Substitutions in a nanobody directed at a DUF2004 domain-containing protein

The nanobody covers a mixed surface on a DUF2004 domain-containing protein from a Verrucomicrobiaceae bacterium: one face of a helix, several strand residues, tyrosine-bearing loops and the end of the chain. Hydrophobic side chains lie there alongside acidic ones. All structures and effects described here come from computational prediction, and none has been confirmed by experiment.

Target sequence: MSRKKTEIIRKRTQTALDAIKSAHGTRGDEYGATLFVSHHLQEIPGEYWEEHCKTATPTPAQVLGLLELRSDFDDDDDDFSSFDFTLPGEATDYVLCVTINDDGEVEDISMES

Starting nanobody sequence: QVQLQESGGGLVQPGGSLRLSCAASGFTFSKNIMRWYRQAPGEEREFVAFILPDSDTTNYADSVKGRFTISRDNGKNTLYLQMNSLKPEDTAVYFCVAGLGGGRRSWGQGTQVTVSS

Predicted starting complex, target first:
């Protein structure tokens, strides 16, 4: 993987994470980060949260702080437009998917399976 | 490989009801989020509803809340949309949509719903 590809991935990963954190709780995000947090707080046992956040009742910021990039960019024709994030430890089959346009701007944040 | 085929559309009078079905194959239906979208002539595609694999977690666009009900049968690989109290503004092609991760979605061909007197 080239230095240019590595830099694009690094920058866009941070862009996506920042957009997720800013979008949470806004009207335009009811099916994205907001849904991802509320769903997993409801479905995942407090024991998981105690292990990963040191509290059985984490804040949304604490949940989003656990997100890990899942996407694989080793495909030769990858355009770096889609970034999937999920929770550590295979706690969920869901991902939080962020799409980014050619200008490097976030287009969409959605919970996907 | 992924196939989604909608059915159940048609012509109905205002206040009437229709039930849409979507037969799915080529992926593990029971693990995927399923959605309905619609598109009126000359308009952008519009989100209608989603349902998670648990069959209980749902959400709806404000324009259809209280009138439409999304459901699924994971044993039959089928998604449903019960549409009640139909209005002329519900006239559209309705699409079944499967989210496949990585920003990818698979769309059905659509079924026409026309609400007219």
């Amino acid at each position: 993987m080239s230095r240019k590809k590595t830099e694009i991935i690094r920058k866009r990963t941070q862009t996506a994470l920042d957009a997720i954190k800013s979008a949470h709780g806004t009207r335009g995000d009811e099916y994205g980060a907001t849904l991802f947090v509320s769903h997993h707080l409801q479905e995942i046992p407090g024991e998981y949260w105690e292990e990963h956040c040191k509290t059985a009742t984490p804040t949304p910021a604490q949940v989003l702080g656990l997100l890990e990039l899942r996407s694989d960019f080793d495909d030769d024709d990858d355009d770096f437009s889609s970034f999937d994030f999920t929770l550590p430890g295979e706690a969920t089959d869901y991902v939080l998917c962020v799409t980014i346009n050619d200008d490097g701007e976030v287009e969409d944040i959605s919970m996907e399976s | 490989q992924v196939q989604l085929q909608e059915s159940g559309g048609g012509l109905v009078q205002p206040g009437g009801s229709l039930r849409l079905s979507c037969a799915a194959s080529g992926f593990t239906f029971s693990k995927n989020i399923m959605r309905w979208y619609r598109q009126a002539p000359g308009e952008e595609r519009e989100f209608v509803a989603f349902i998670l694999p648990d069959s209980d977690t749902t959400n709806y666009a404000d324009s259809v809340k209280g009138r439409f009900t999304i459901s699924r049968d994971n044993g039959k690989n089928t998604l449903y949309l019960q549409m009640n109290s139909l209005k002329p503004e519900d006239t559209a092609v309705y699409f079944c949509v499967a989210g496949l991760g990585g920003g990818r979605r698979s769309w059905g061909q659509g079924t026409q719903v026309t609400v007219s007197s």

Residues are numbered sequentially along each chain, not by an antibody scheme. In the starting model, CDR1 of the binder lies against target Tyr94 and the terminal stretch from Met111 to Ser113. CDR2 and the nearby framework cover target Tyr31, Leu35 and His39, while the CDR3 backbone hydrogen-bonds to target Ser82 and Asp84. Binder Arg35 and Arg105 form salt bridges with target Glu112. Each variant is made in the binder from the running best and compared with it.

The F50K variant is classed as affinity-reducing in the prediction. Binder Phe50, in CDR2, rests against target Tyr31 and Leu35, and with lysine there the nanobody cannot be placed reliably. A charged amine is probably a poor match for this hydrophobic patch.

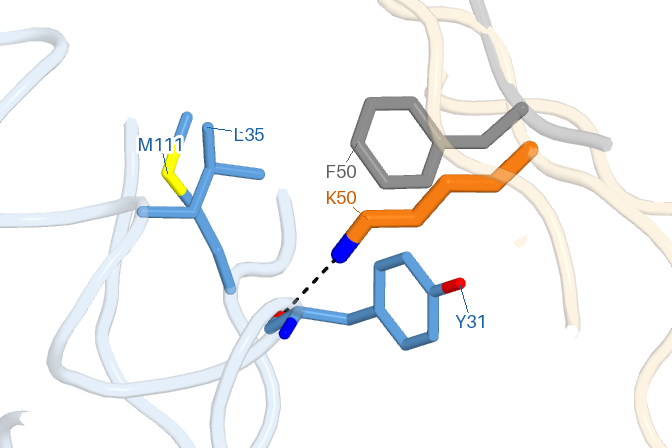
F50K near target Tyr31, Leu35 and Met111, with the old side chain in gray, the new one in orange and target residues in blue. These views use one predicted model apiece and draw its polar contacts as dashes; the text goes by what most predictions agree on, which may be fewer bonds.

For L52W, predicted binding goes down. Binder Leu52, also in CDR2, fits against target His39 and Met111, whereas the tryptophan variant has no dependable binding pose. The indole ring may need more room than the site offers.

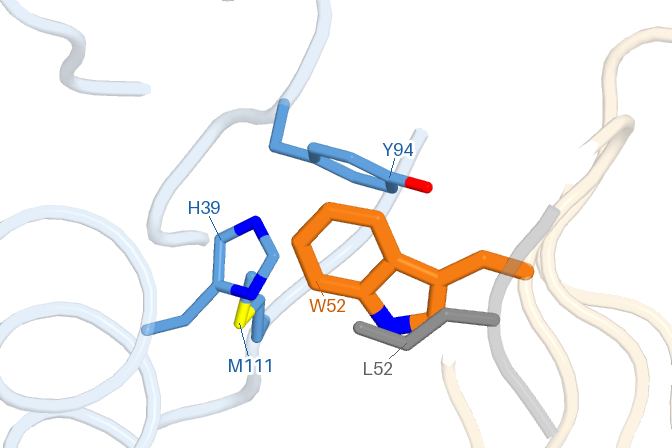
L52W beside target His39, Tyr94 and Met111.

With L52G, the binder is expected to grip the target less well. Glycine removes the side chain that meets target His39 and Met111, and the modelled complex is again uncertain. Together with the tryptophan result, this suggests a space that must be filled without crowding. The starting design remains the running best.

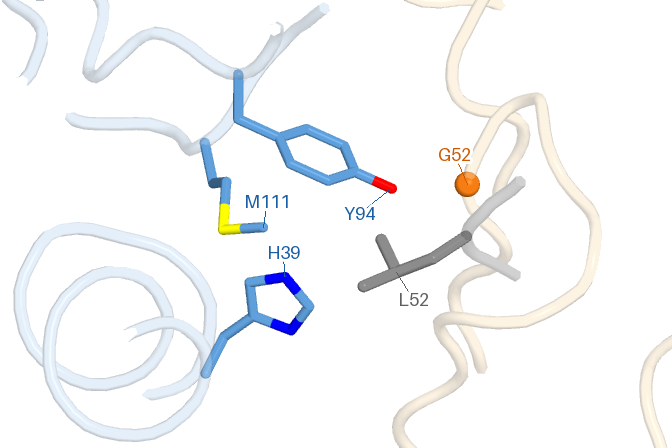
L52G with target His39, Tyr94 and Met111.

P53L is classed as strongly affinity-enhancing in the prediction. Binder Pro53 in CDR2 touches target Tyr94. Leucine keeps that contact, extends to target Asp93 and Ser113, and adds a backbone hydrogen bond to Tyr94, while binder Lys31 gains a salt bridge with Asp93. Unlike proline, leucine has a backbone NH to donate, which may contribute along with its longer reach. P53L is carried forward.

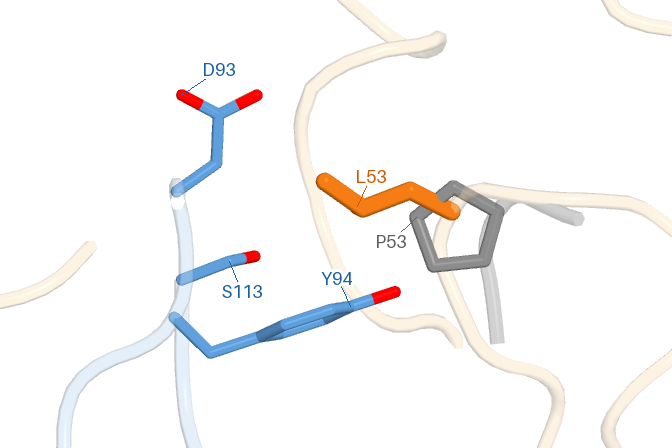
P53L among target Asp93, Tyr94 and Ser113.

For N32S, computed binding stays about level. Asparagine and serine at this CDR1 position both only graze target Ser113, consistent with a small polar exchange at the edge of the interface. Binder Gly103 loses its backbone hydrogen bond to target Ser82 at no evident cost. The running best is unchanged.

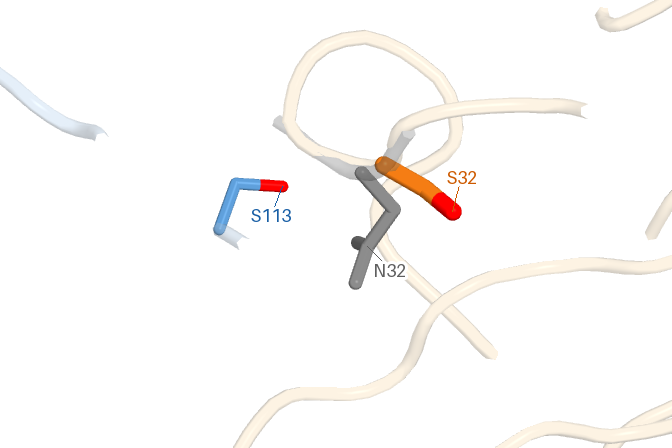
N32S next to target Ser113.

With G103L, the modelled grip on the target weakens. The backbone hydrogen bond from binder Gly103 in CDR3 to target Ser82 gives way to leucine contacts with target Cys97 and Thr99. Binder Gly102 also loses its bonds to target Ser82 and Asp84, and binder Ile33 parts from target Met111. In this background, the new packing apparently does not repay those losses, and the variant is set aside.

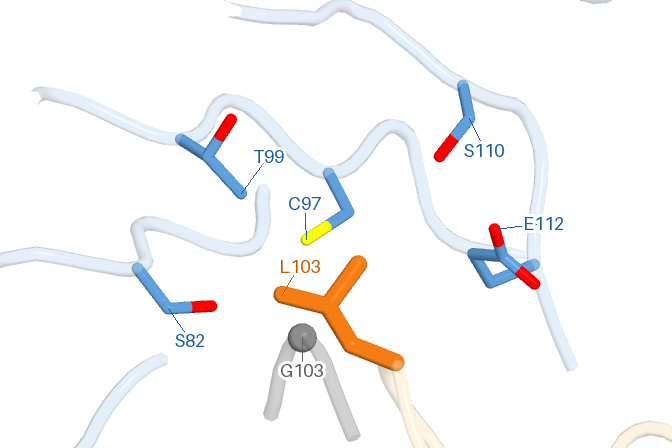
G103L with target Ser82, Cys97, Thr99, Ser110 and Glu112.

The predicted classification of G102V is affinity-reducing. Binder Gly102 in CDR3 makes backbone hydrogen bonds to target Ser82 and Asp84, and valine retains only the bond to Ser82. Its branched side chain may restrict a loop shape that glycine adopts easily. Glycine is retained.

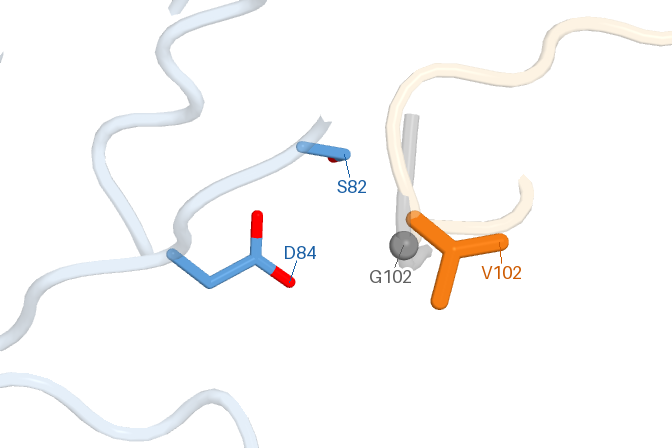
G102V beside target Ser82 and Asp84.

For N32S+G103L, predicted binding goes up. Binder Ser32 still only brushes target Ser113, and Leu103 again meets target Cys97 and Thr99, with the same losses at binder Gly102 and Ile33. Binder Lys31 now lies against target Asp93, while binder Asp54 approaches the like-charged target Glu43. Since N32S alone is neutral and G103L alone is unfavorable, the benefit belongs to the combination, although the contacts do not clearly explain it. Both substitutions enter the running best.

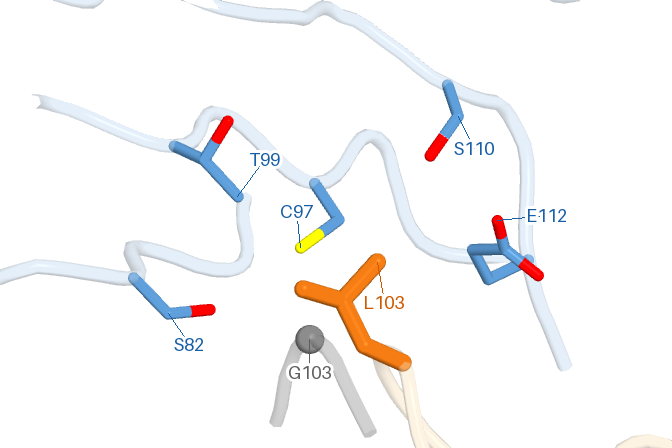
G103L in the N32S+G103L variant, with target Ser82, Cys97, Thr99, Ser110 and Glu112.

With R35Q+D54L, the binder is predicted to hold the target far less well. The pair removes both the salt bridge from binder Arg35 in CDR1 to target Glu112 and the possible repulsion between binder Asp54 in CDR2 and target Glu43. No trustworthy pose results. Loss of the salt bridge is a plausible cause, but neither substitution is tested alone, and neither is kept.

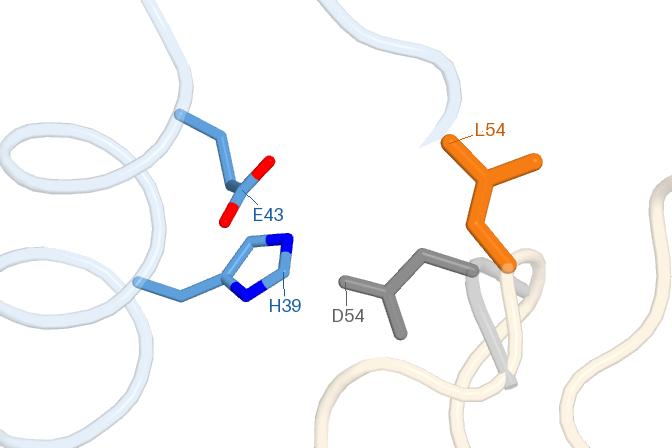
D54L near target His39 and Glu43, with the R35Q+D54L variant laid onto the earlier design's pose.

F50I is computed to be affinity-enhancing. Isoleucine contacts target Tyr31 and Leu35 as phenylalanine does and, unlike lysine, keeps the position nonpolar. Binder Leu52 gains contact with target Leu35 and Met111, and binder Phe47 with target Glu30. Meanwhile, binder Lys31 and Leu53 stop packing against target Asp93, and Lys31 loses its backbone bond to target Ser113. The smaller side chain may let its neighbors settle closer to the helix. F50I is carried forward.

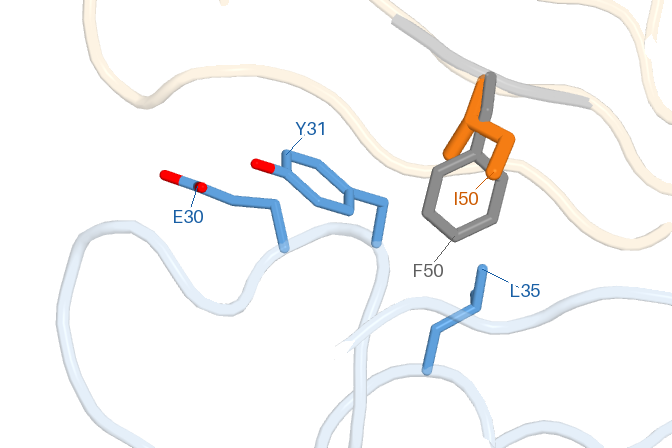
F50I with target Glu30, Tyr31 and Leu35, the old binder laid onto the new pose.

For N59R, expected binding falls. Binder Asn59 in CDR2 sits against target Glu30 and hydrogen-bonds to its backbone. Arginine instead lies along target Tyr31 and Leu35 and bonds to Ser38. Binder Ile50 loses its contacts with Tyr31 and Leu35, and binder Phe47 leaves Glu30. The long side chain seems to displace useful packing, a loss that backbone bonds regained by binder Lys31 and Tyr60 do not offset. Asparagine stays.

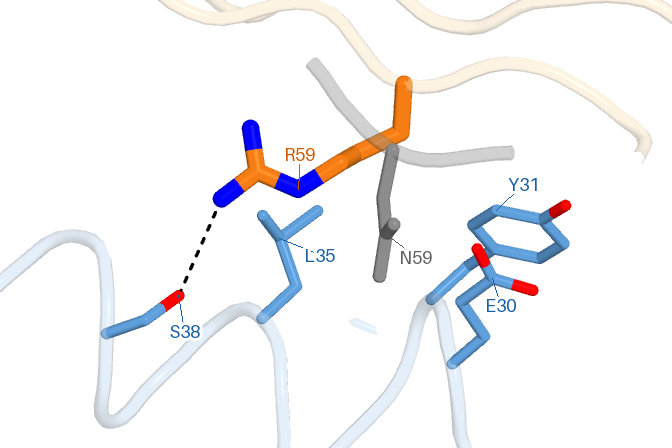
N59R among target Glu30, Tyr31, Leu35 and Ser38.

With G101K, the predicted grip is much weaker. Binder Gly101 in CDR3 scarcely reaches target Ser113. Lysine contacts target Val95 and Ser113 and forms a main-chain hydrogen bond with the latter, but brings its positive charge near target Arg70. The pose shifts, and despite some new contacts elsewhere, binder Ile50 and Leu52 both leave target Leu35. Repulsion and added bulk may each contribute. The running best stands.

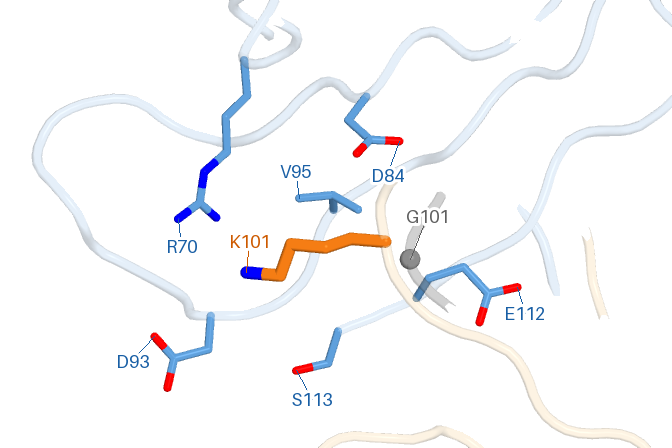
G101K with target Arg70, Val95, Ser113 and nearby residues, the old binder laid onto the new pose.

L53Q falls in the predicted affinity-enhancing class. Binder Leu53 rests on target Tyr94 and bonds to it through the backbone. Glutamine preserves the packing and uses its side chain to hydrogen-bond to target Tyr94 and Ser113, so its amide appears well suited to this partly polar site. Binder Thr57 gains contact with target Leu35 as binder Leu52 loses it, and binder Phe47 separates from target Glu30. L53Q joins the running best.

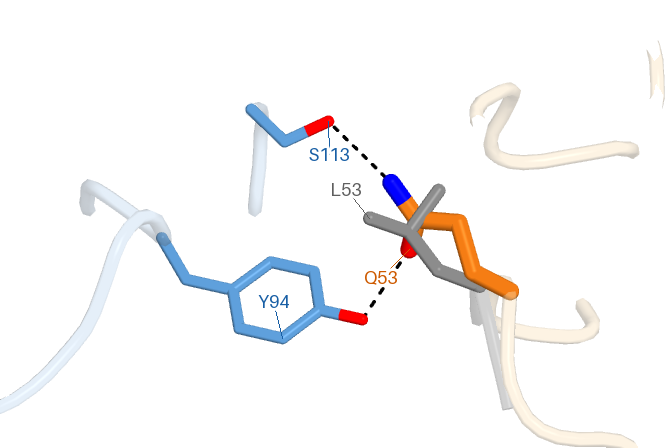
L53Q beside target Tyr94 and Ser113.

For L52M, modelled binding drops sharply. Binder Leu52 now nestles against target His39, Tyr94 and Met111, and the methionine variant yields no convincing complex. Because methionine is also hydrophobic and similar in volume, the branched shape of leucine probably matters. Leucine is retained.

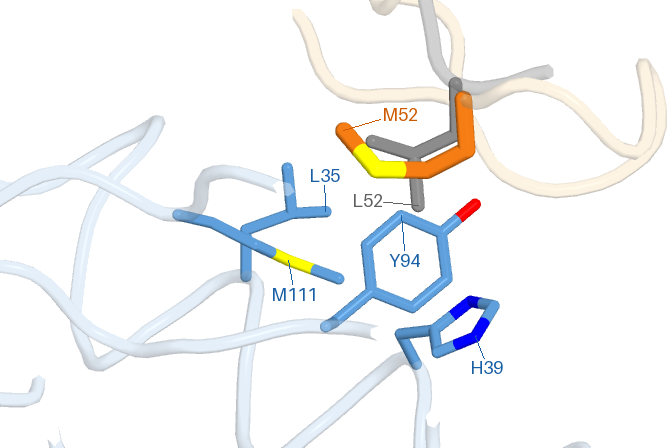
L52M with target Leu35, His39, Tyr94 and Met111.

With T57N, the binder is expected to grip far more weakly. Binder Thr57 in CDR2 touches target Leu35 and His39 and hydrogen-bonds to the histidine. Asparagine keeps the His39 interactions but gives up Leu35, which binder Leu52 picks up. Binder Gln53 also exchanges its side-chain bonds to target Tyr94 and Ser113 for a backbone bond to Tyr94. The threonine methyl group may help seat the whole loop, and the substitution is not kept.

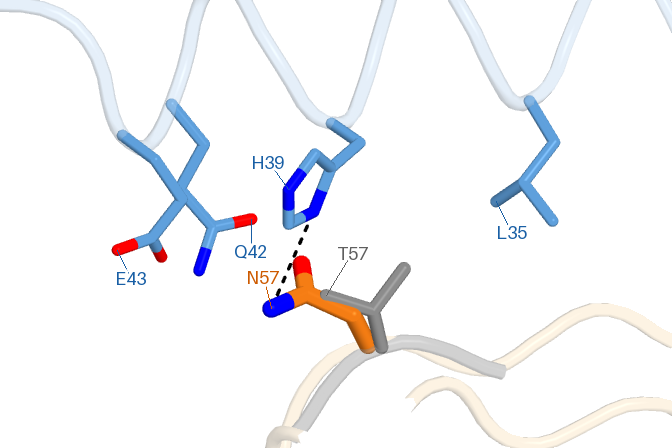
T57N near target Leu35, His39, Gln42 and Glu43.

L52Y is classed as strongly affinity-reducing in the prediction. The fit of binder Leu52 against target His39, Tyr94 and Met111 gives way to an uncertain placement of the nanobody. As with tryptophan, a rigid ring is probably too bulky, and the running best is unchanged.

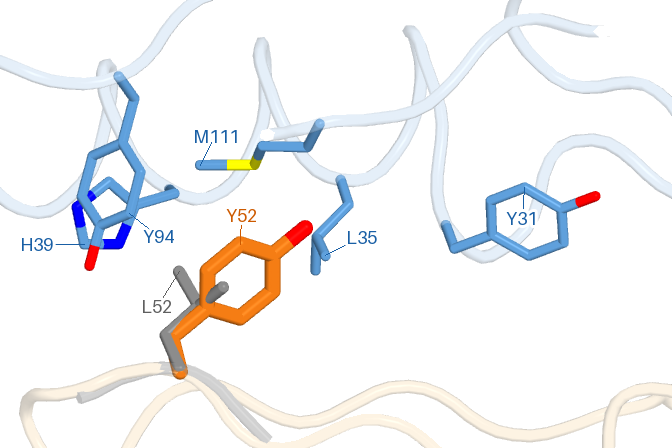
L52Y laid onto the earlier design's pose, with target Tyr31, Leu35, His39, Tyr94 and Met111.

For L52F, predicted binding falls steeply. Phenylalanine replaces the same leucine against target His39, Tyr94 and Met111, and no reliable pose emerges. It lacks the hydroxyl of tyrosine, which points to size or shape more than polarity as the difficulty. Leucine stays.

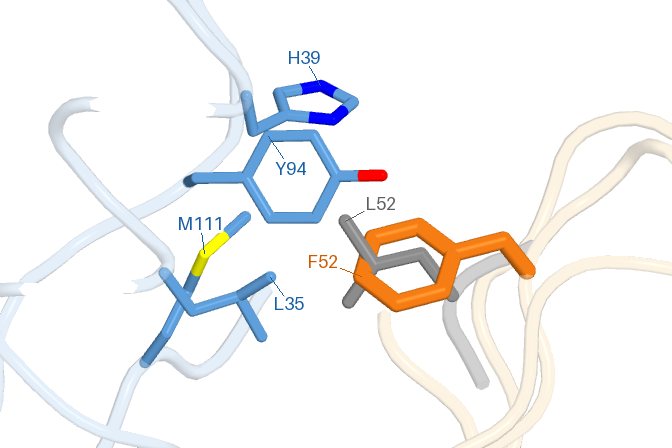
L52F with target Leu35, His39, Tyr94 and Met111.

The best design overall is N32S+F50I+P53Q+G103L relative to the start, with position 53 reached by way of leucine. Its predicted binding is far better than that of the starting nanobody, and its interface is modelled with confidence.

Final nanobody sequence: QVQLQESGGGLVQPGGSLRLSCAASGFTFSKSIMRWYRQAPGEEREFVAIILQDSDTTNYADSVKGRFTISRDNGKNTLYLQMNSLKPEDTAVYFCVAGLGGLRRSWGQGTQVTVSS

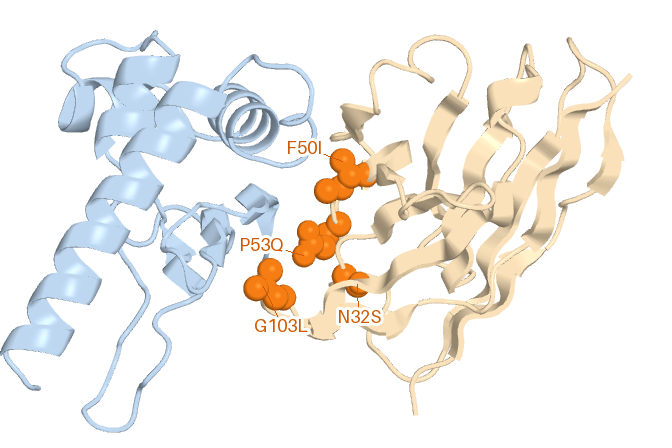
The final complex, with the target in pale blue, the binder in pale orange and the side chains that differ from the start as orange spheres.

The predictions favor a binder whose CDR2 fits closely over the target's helix and neighboring tyrosines. Binder position 50 suits a compact hydrophobic side chain against target Tyr31 and Leu35. Position 52 favors leucine, against target His39, Tyr94 and Met111, over every alternative tried. Position 53 does best with glutamine, which both packs and hydrogen-bonds at target Tyr94. Binder Thr57 combines the same abilities at target His39, and binder Asn59 supplies a short polar link to the backbone of target Glu30.

Around this core, the favored design pairs binder Arg35 and Arg105 with target Glu112, and binder Asp62 with target Arg27. Binder Ile33 and Phe47 cover target Tyr94 and Tyr31, respectively. In CDR3, the predictions prefer glycine at 101 and 102, and favor Leu103, which ends up against target Cys97 and Glu112, only in the company of binder Ser32. They argue against lysine at binder positions 50 or 101, aromatic residues, methionine or glycine at 52, asparagine at 57, arginine at 59, valine at 102, and the combination R35Q+D54L.